Q: The target is a DsbA family protein from Streptomyces, and the binder is a nanobody. Which surface does the binder cover? These are the starting sequences, each numbered straight along the chain.
Target: MDNDSGPRAVLETWFDLQCSDCHTAQGDVDALRERYGDSLEIRLRHFPLPKHKYAYAAAQAAEEAYAQGGGEGYVRELLARTAELGERGETLLVELARESGLDADEVESALFDGRHLLAVDADQAEGKALGITGTPTYVIGGQRLDGGKSQEGLRERIGELVDAADGS
Starting binder: QVQLVESGGGLVQAGGSLRLSCAASGFDDEGQKVAWYRQAPGKEREWVAAISGGGVRTKYADSVKGRFTISRDNAKNTVYLQMNSLKPEDTAVYYCYVFEPWAYWGQGTQVTVSA

Modelled complex:
């Protein structure tokens, strides 16, 4: 009998970190995290869009922030500043790491050497293979859910999928 | 737009040297940062070295430090990878990569190091 209290479902949030709609989506993500706690793992997946000049750099900085243990906070703050990212680029990415208490010099180094580039490319390729064409997009239990304004009741829909997995 | 042409690969005996070139069009006056990656058969691509647009800053993977040197000549829009003391483990297709404005990979050049 399995008494493991770890996550019962994984929600993938396919985000472009320069996308303002992904900032709006963070409210839904926060509500789901609060409701389900440890029974729902929420995982960032990268889908940088061609129209956003700094989306690739932002994804790489986020990966470095996660490697340092501060990725969730870093991404939350970055998504609140997408217009500023568009204007300041990598300067913002490094300054935000410093503001967040991370090793900003190591974030700058990661952007310089591209150590996270291949992971970001792999995410984007997988997203394309899943038919993802825009952000935000959610994937849970093999089902893709668009997170744009036409997705009324997104929290309830995801909750139903989480509850179904839990009721097994 | 950026177009990339790698050259300089070939067959060389262990201990030998090769110089790879990555010639590009479309770089601006300051250049873009460039990295070399390599991919051995059946393995994932791995980072080898990087150079800043101005050419002053460089960085190397531990496996090539002291043997490989990255440099650039911005007047010729060309980045070089001088590979000395080559080992069979260095056998791979070598790709140059330009970070901006969009991810651009060259088509690669084969380096084969025989025992």
């Amino acid at each position: 009998m399995d008494n493991d209290s770890g996550p019962r479902a994984v929600l993938e949030t396919w985000f472009d970190l320069q996308c303002s709609d992904c900032h709006t989506a963070q409210g839904d993500v926060d509500a789901l995290r609060e409701r389900y706690g440890d029974s729902l793992e929420i995982r960032l997946r990268h889908f940088p869009l061609p129209k956003h000049k700094y989306a690739y750099a932002a994804a790489q900085a986020a990966e470095e922030a996660y490697a340092q243990g501060g990725g969730e906070g870093y991404v939350r703050e970055l998504l609140a500043r997408t217009a500023e990212l568009g204007e300041r680029g990598e300067t913002l990415l490094v300054e935000l790491a410093r503001e967040s208490g991370l090793d900003a010099d190591e974030v700058e180094s990661a952007l310089f050497d591209g150590r996270h580039l291949l992971a970001v490319d792999a995410d984007q390729a997988e997203g394309k293979a899943l038919g993802i064409t825009g952000t935000p997009t959610y994937v849970i239990g093999g089902q893709r859910l668009d997170g744009g304004k036409s997705q009324e009741g997104l929290r309830e829909r995801i909750g139903e999928l989480v509850d179904a997995a839990d009721g097994s | 737009q950026v177009q990339l042409v790698e050259s300089g690969g070939g067959l060389v005996q262990a201990g030998g040297s090769l110089r790879l070139s990555c010639a590009a069009s479309g770089f601006d006056d300051e250049g873009q940062k460039v990295a070399w990656y390599r991919q051995a058969p059946g393995k994932e691509r791995e980072w080898v070295a990087a150079i800043s647009g101005g050419g002053v800053r460089t960085k190397y993977a531990d496996s090539v430090k002291g043997r490989f040197t990255i440099s650039r000549d911005n007047a010729k829009n060309t980045v070089y990878l001088q590979m000395n003391s080559l080992k069979p483990e260095d056998t791979a297709v070598y790709y140059c990569y330009v970070f901006e404005p969009w991810a651009y990979w060259g088509q690669g050049t084969q380096v084969t190091v025989s025992a």

A: It covers a patch made of helices and the loops between them. At its center is a greasy strip, target Phe112, Leu117 and Leu118, bordered by acidic residues: target Glu90, Glu108 and Asp113. To one side lies a loop region with target Pro48, Leu49, Pro50, Lys53 and Tyr54, next to target Tyr56. The starting binder sets Lys33, Arg57 and Lys59 against the acids and places Tyr37, Tyr97, Phe99 and Trp102 on the greasier parts. Every structure and binding effect discussed here is computed; however plausible, none has been measured.

Q: The first mutant is A103V, in CDR3. What is the binding outcome?

A: A predicted improvement, so Val103 is carried forward. In the starting design, Ala103 makes no steady contact with the target. Val103 rests against target Tyr56 and Leu117, probably because its larger nonpolar side chain suits this greasy spot.

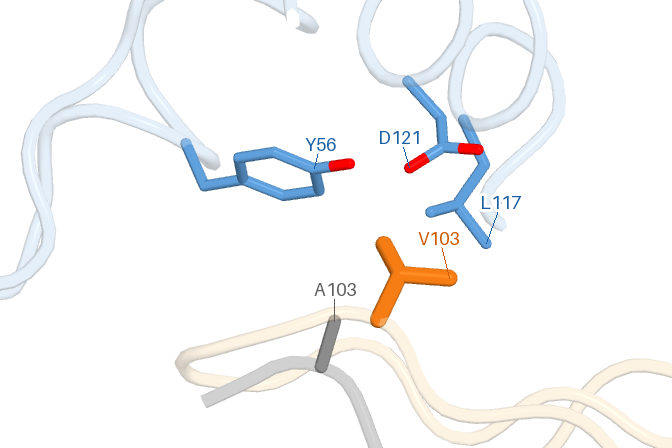
Close-up of A103V, with the old side chain in gray, the new one in orange and target residues Tyr56, Leu117 and Asp121 in blue. The close-ups each come from a single predicted structure, whose polar contacts are dashed; some don't hold up in repeat predictions, and the text doesn't count them.

Q: Next come two CDR3 edits together, Y97F/F99D. Does this mutant bind the target more or less avidly than the current lead?

A: Far less avidly, by prediction, so the lead stays. In the lead, Tyr97 lies on target Leu117 and Leu118, while Phe99 touches target Asp113, Gly114 and Leu117. The model finds no trustworthy placement for the mutant, so its new contacts can't be read. A likely problem is Asp99, which puts a negative charge near target Asp113 and on a greasy surface, but the pair doesn't show what Y97F contributes.

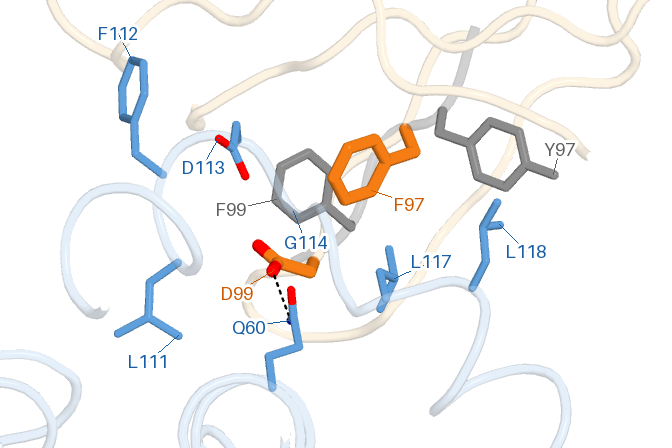
Close-up of Y97F/F99D beside target residues Phe112, Asp113, Gly114, Leu117 and Leu118.

Q: Now two CDR2 edits, R57W/K59S. Should this mutant bind worse than the current lead?

A: Yes, far worse, according to the prediction, and it is dropped. Arg57 forms a salt bridge with target Glu108 and lies against target Phe112; Lys59 forms one with target Asp113. Neither Trp nor Ser can replace those positive charges, which may be why no reliable pose emerges. The two edits can't be separated here.

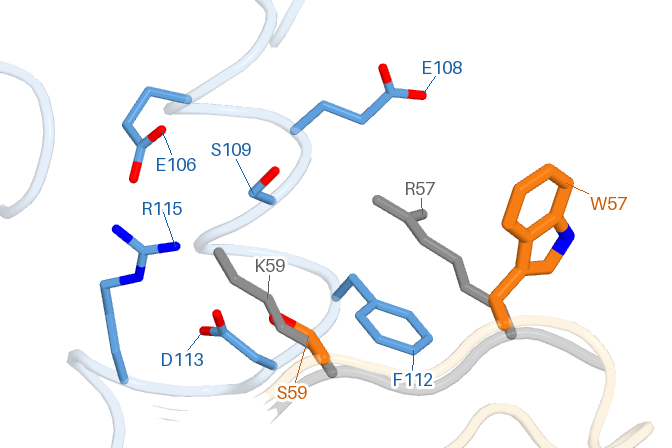
Close-up of R57W/K59S beside target residues Glu108, Phe112 and Asp113.

Q: S52Y is also in CDR2. Does it strengthen or weaken the complex?

A: It is predicted to weaken it greatly, so Ser52 stays. Ser52 only grazes target Phe112. Tyr is much bigger and may not fit in that space, though with no dependable pose for the mutant, this remains a guess.

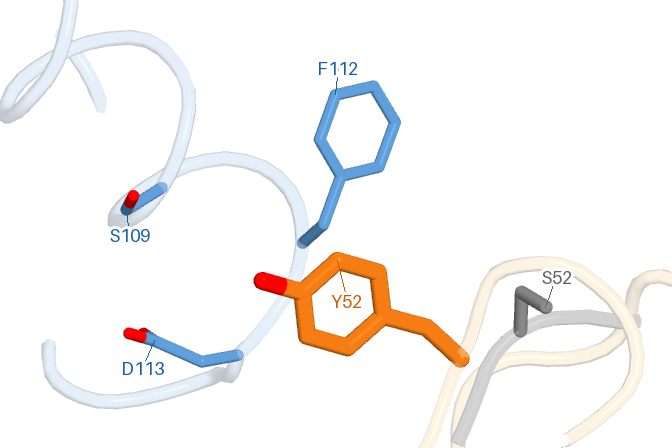
Close-up of S52Y beside target residues Ser109, Phe112 and Asp113.

Q: The next mutant pairs K59R in CDR2 with F99Y in CDR3. What is the outcome?

A: No meaningful shift is predicted, and the current lead is kept. Arg59 preserves the salt bridge with target Asp113, as expected when one positive side chain replaces another. Tyr99 gives up contact with target Asp113 and Gly114 but keeps Leu117, and its side chain gains a hydrogen bond to the backbone of target Phe112. Those changes may roughly cancel.

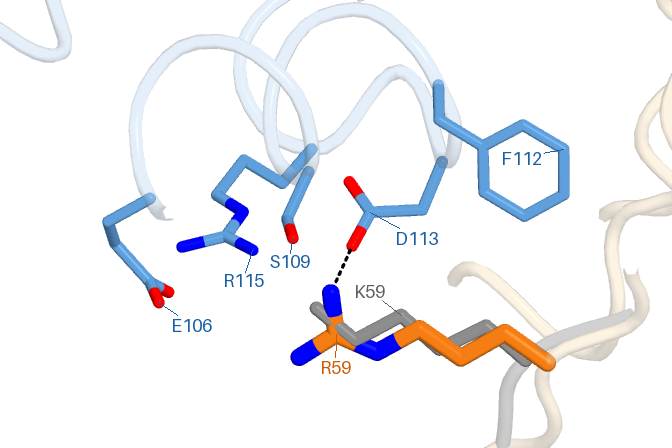
Close-up of K59R beside target residues Phe112, Asp113 and Arg115.

Q: With T58G, CDR2 loses a side chain. Is binding more or less avid than in the current lead?

A: Much less avid, by prediction, so Thr58 remains. Its contact with target Phe112 is slight, too little to explain so large a drop. Glycine makes a chain more flexible, which might disturb the neighboring Arg57 and Lys59, but the mutant has no reliable pose to test that idea.

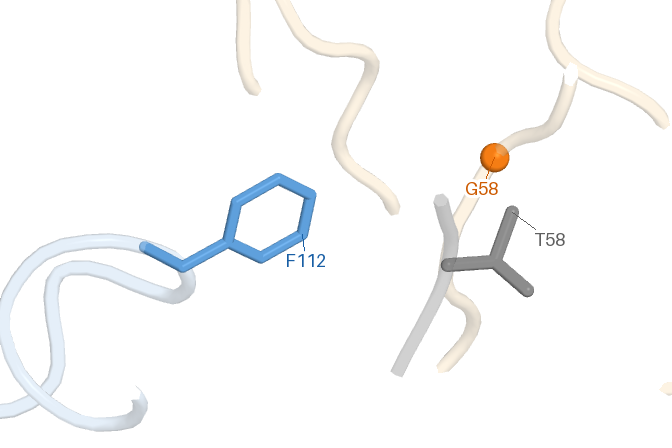
Close-up of T58G beside target residue Phe112.

Q: K33H/R57L changes CDR1 and CDR2 together. Should we expect it to bind worse than the current lead?

A: Yes, worse, the prediction says, and neither edit is kept. Lys33 has a salt bridge with target Glu90 and a hydrogen bond to the backbone of target Leu111. His33 keeps only a hydrogen bond to Glu90, along with its contact with target Phe112. Leu57 still touches Phe112 but loses the salt bridge with target Glu108. Weaker charge pairing is the likely reason, with the blame undivided between the two.

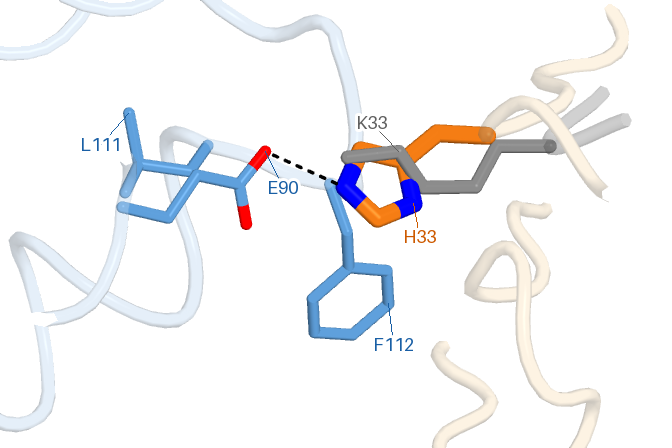
Close-up of K33H beside target residues Glu90, Leu111 and Phe112.

Q: R57I tests position 57 alone. Does it strengthen or weaken the complex?

A: It weakens it greatly in the prediction, so Arg57 stays. Ile is nonpolar and can't form the salt bridge with target Glu108. The model offers no confident arrangement in its place.

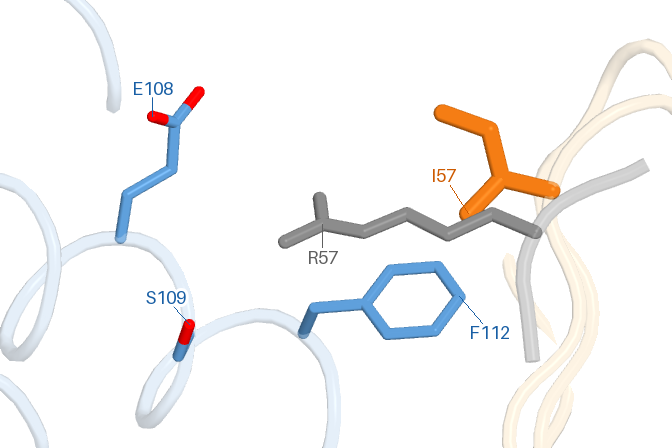
Close-up of R57I beside target residues Glu108, Ser109 and Phe112.

Q: And R57F, which puts an aromatic ring near target Phe112?

A: The predicted outcome is a large reduction, and the lead is unchanged. Phe might seem a good partner for target Phe112, but it has no charge to offer target Glu108. Again, the pose is too uncertain to show what the ring does.

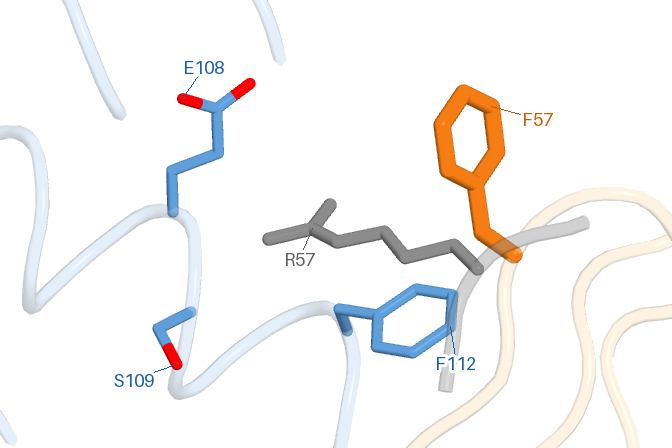
Close-up of R57F beside target residues Glu108, Ser109 and Phe112.

Q: R57W tries a larger ring, this time without K59S. Is it more or less avid than the current lead?

A: Far less avid, by prediction, so Arg57 is retained. This edit alone is enough for a large loss, which leaves the share of K59S in the earlier pair unknown. Size and aromaticity don't appear to make up for the missing charge.

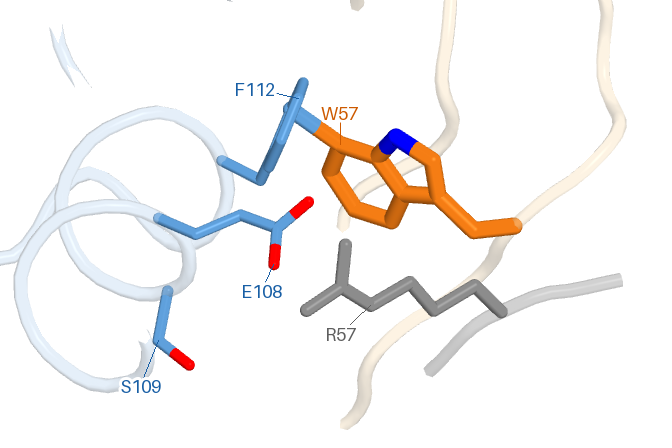
Close-up of R57W beside target residues Glu108, Ser109 and Phe112.

Q: R57H is more polar. Should it bind worse than the current lead?

A: Yes, worse, though the predicted drop is smaller than with Ile, Phe or Trp alone. His57 still lies against target Phe112, but the salt bridge with target Glu108 is gone. Histidine is often uncharged near neutral pH, making it a weak stand-in for Arg. The edit is not kept.

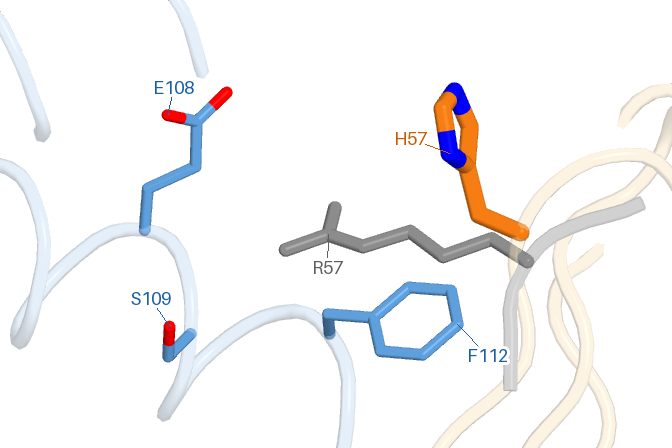
Close-up of R57H beside target residues Glu108, Ser109 and Phe112.

Q: P101Y moves to CDR3. Does it strengthen or weaken the complex?

A: It is predicted to strengthen it, and Tyr101 joins Val103 in the current lead. Pro101 has only a marginal contact with target Lys53. Tyr101 lies against both Lys53 and Tyr54 of the target, and its larger aromatic side chain probably accounts for the added contact.

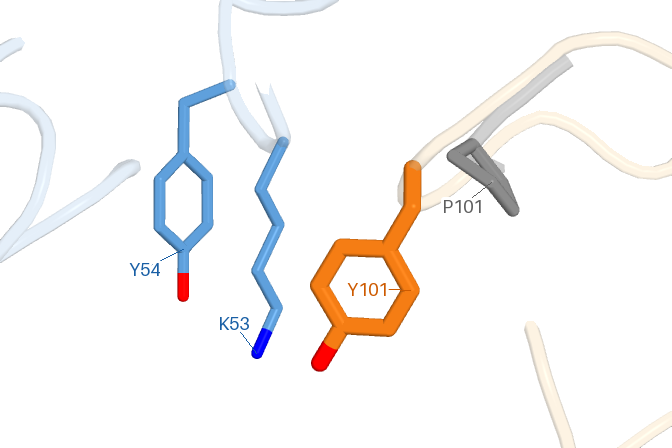
Close-up of P101Y beside target residues Lys53 and Tyr54.

Q: V103L adds just one carbon at position 103. What is the outcome?

A: A large predicted reduction, so Val103 stays. Leu103 still touches target Tyr56, but contacts elsewhere disappear: Ala50 with target Asp113, Tyr97 with target Leu118, and Phe99 with target Leu117. The extra bulk may push the surrounding contacts out of place.

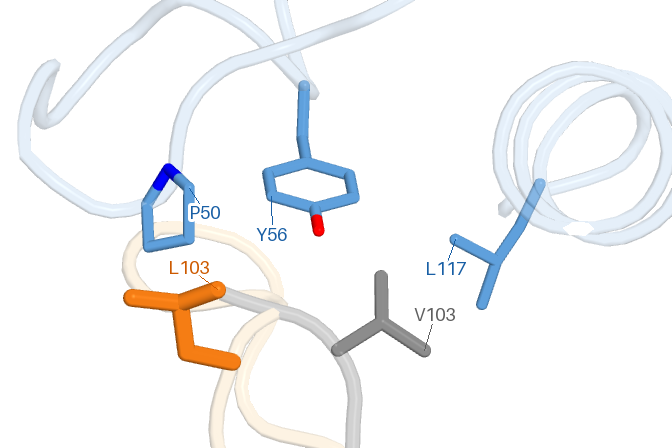
Close-up of V103L beside target residues Pro50, Tyr56 and Leu117.

Q: S52P returns to position 52. Is this mutant more or less avid than the current lead?

A: Far less avid, the prediction says, and Ser52 is kept. Pro52 gains a firmer contact with target Phe112, yet Ala50 loses its own contact there, Arg57 loses its salt bridge with target Glu108, and Trp102 leaves target Pro48. One local gain seems a poor trade for those losses. Like Tyr, Pro is bulkier than Ser, so space may be tight here.

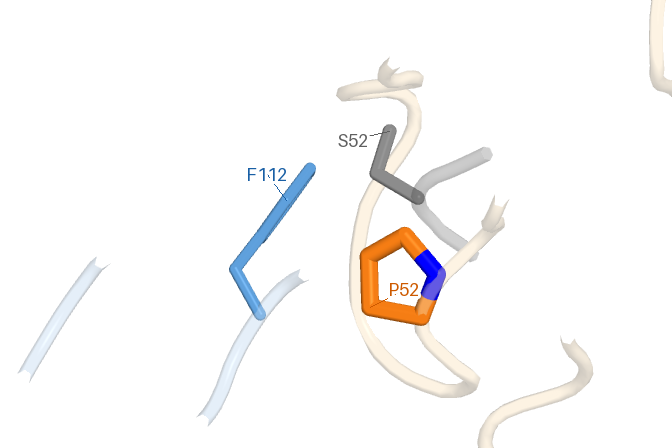
Close-up of S52P beside target residue Phe112.

Q: K33R/G54S combines a CDR1 edit with a CDR2 edit. Should it bind worse than the current lead?

A: No, better, by prediction, and both edits are carried forward. Arg33 repeats the listed contacts of Lys33: the salt bridge with target Glu90, the hydrogen bond to the backbone of target Leu111, and the contact with target Phe112. Position 54 has no steady target contact before or after. The contacts therefore don't explain the gain, and neither edit can claim it.

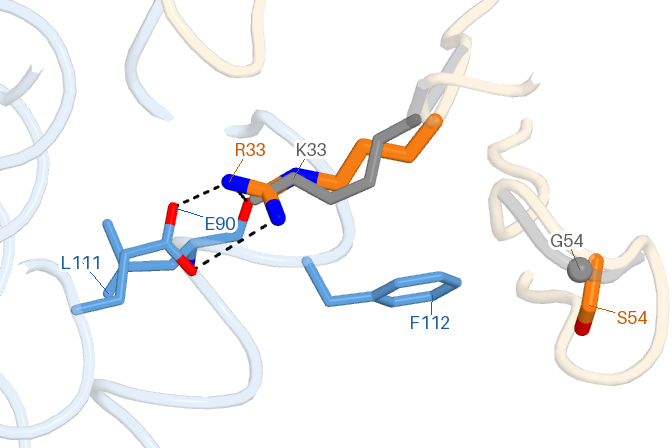
Close-up of K33R/G54S beside target residues Glu90, Leu111 and Phe112.

Q: I51Y is in CDR2. Does it strengthen or weaken the complex?

A: Neither, according to the prediction, so the lead keeps Ile51. Both Ile51 and Tyr51 only skim target Phe112. Elsewhere, Tyr37 swaps its contact with target Leu117 for a hydrogen bond to the backbone of target Arg115, while Phe99 loses target Asp113. These mixed changes fit a level result.

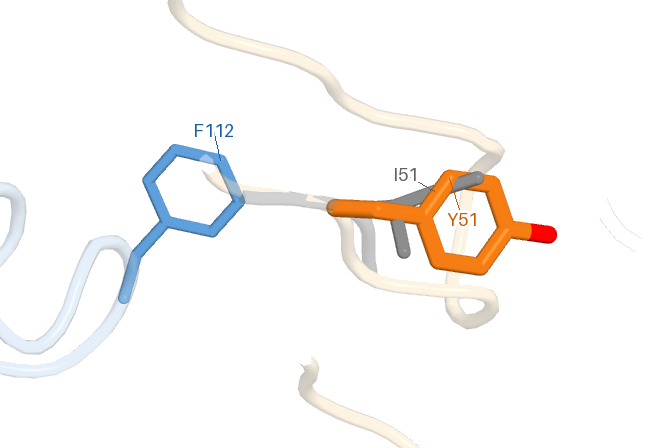
Close-up of I51Y beside target residue Phe112.

Q: F99H tests position 99 alone. What is the outcome?

A: A large predicted reduction, and Phe99 stays. Phe99 touches target Phe112, Asp113, Gly114 and Leu117; His99 keeps only Leu117. Trp102 also loses target Pro48 and Leu49. Histidine is smaller and more polar, so it probably suits this greasy surface less well.

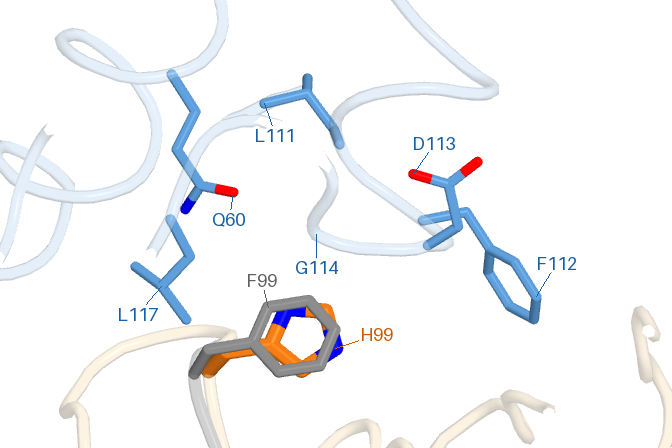
Close-up of F99H beside target residues Phe112, Asp113, Gly114 and Leu117.

Q: Which design stands at the end, and what does this target want from a binder?

A: The best design carries K33R, G54S, P101Y and A103V, and is predicted to bind far better than the starting one.
Final binder: QVQLVESGGGLVQAGGSLRLSCAASGFDDEGQRVAWYRQAPGKEREWVAAISGSGVRTKYADSVKGRFTISRDNAKNTVYLQMNSLKPEDTAVYYCYVFEYWVYWGQGTQVTVSA

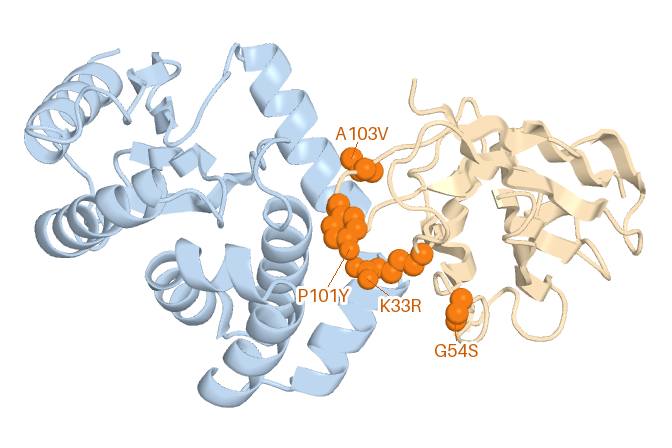
The whole final complex, with the target in pale blue, the binder in pale orange and the side chains that differ from the start as orange spheres.

The predictions favor positive charge facing the target's acids. Position 57 is the clearest case: Arg pairs with target Glu108, and every replacement tried there scores lower, whether greasy, aromatic or His, although Leu was tested only alongside K33H. Position 33 suits Lys or Arg facing target Glu90, but its edits always came with another. At position 59, Lys or Arg can pair with target Asp113; Ser was tried only beside the harmful R57W.

On the greasy strip, position 99 favors a large aromatic side chain. Phe works, Tyr holds level when paired with K59R, and His does badly, as does Asp when paired with Y97F. Position 103 wants a nonpolar side chain of the right size: Val is favored over both Ala and Leu. At position 101, Tyr reaches target Lys53 and Tyr54 better than Pro does.

What to avoid is trading Arg57's charge for grease, adding bulk at positions 52 or 103, or removing the side chain at 58, even though Ser52 and Thr58 touch the target only lightly. A new contact is no guarantee of a better design if its neighbors lose theirs.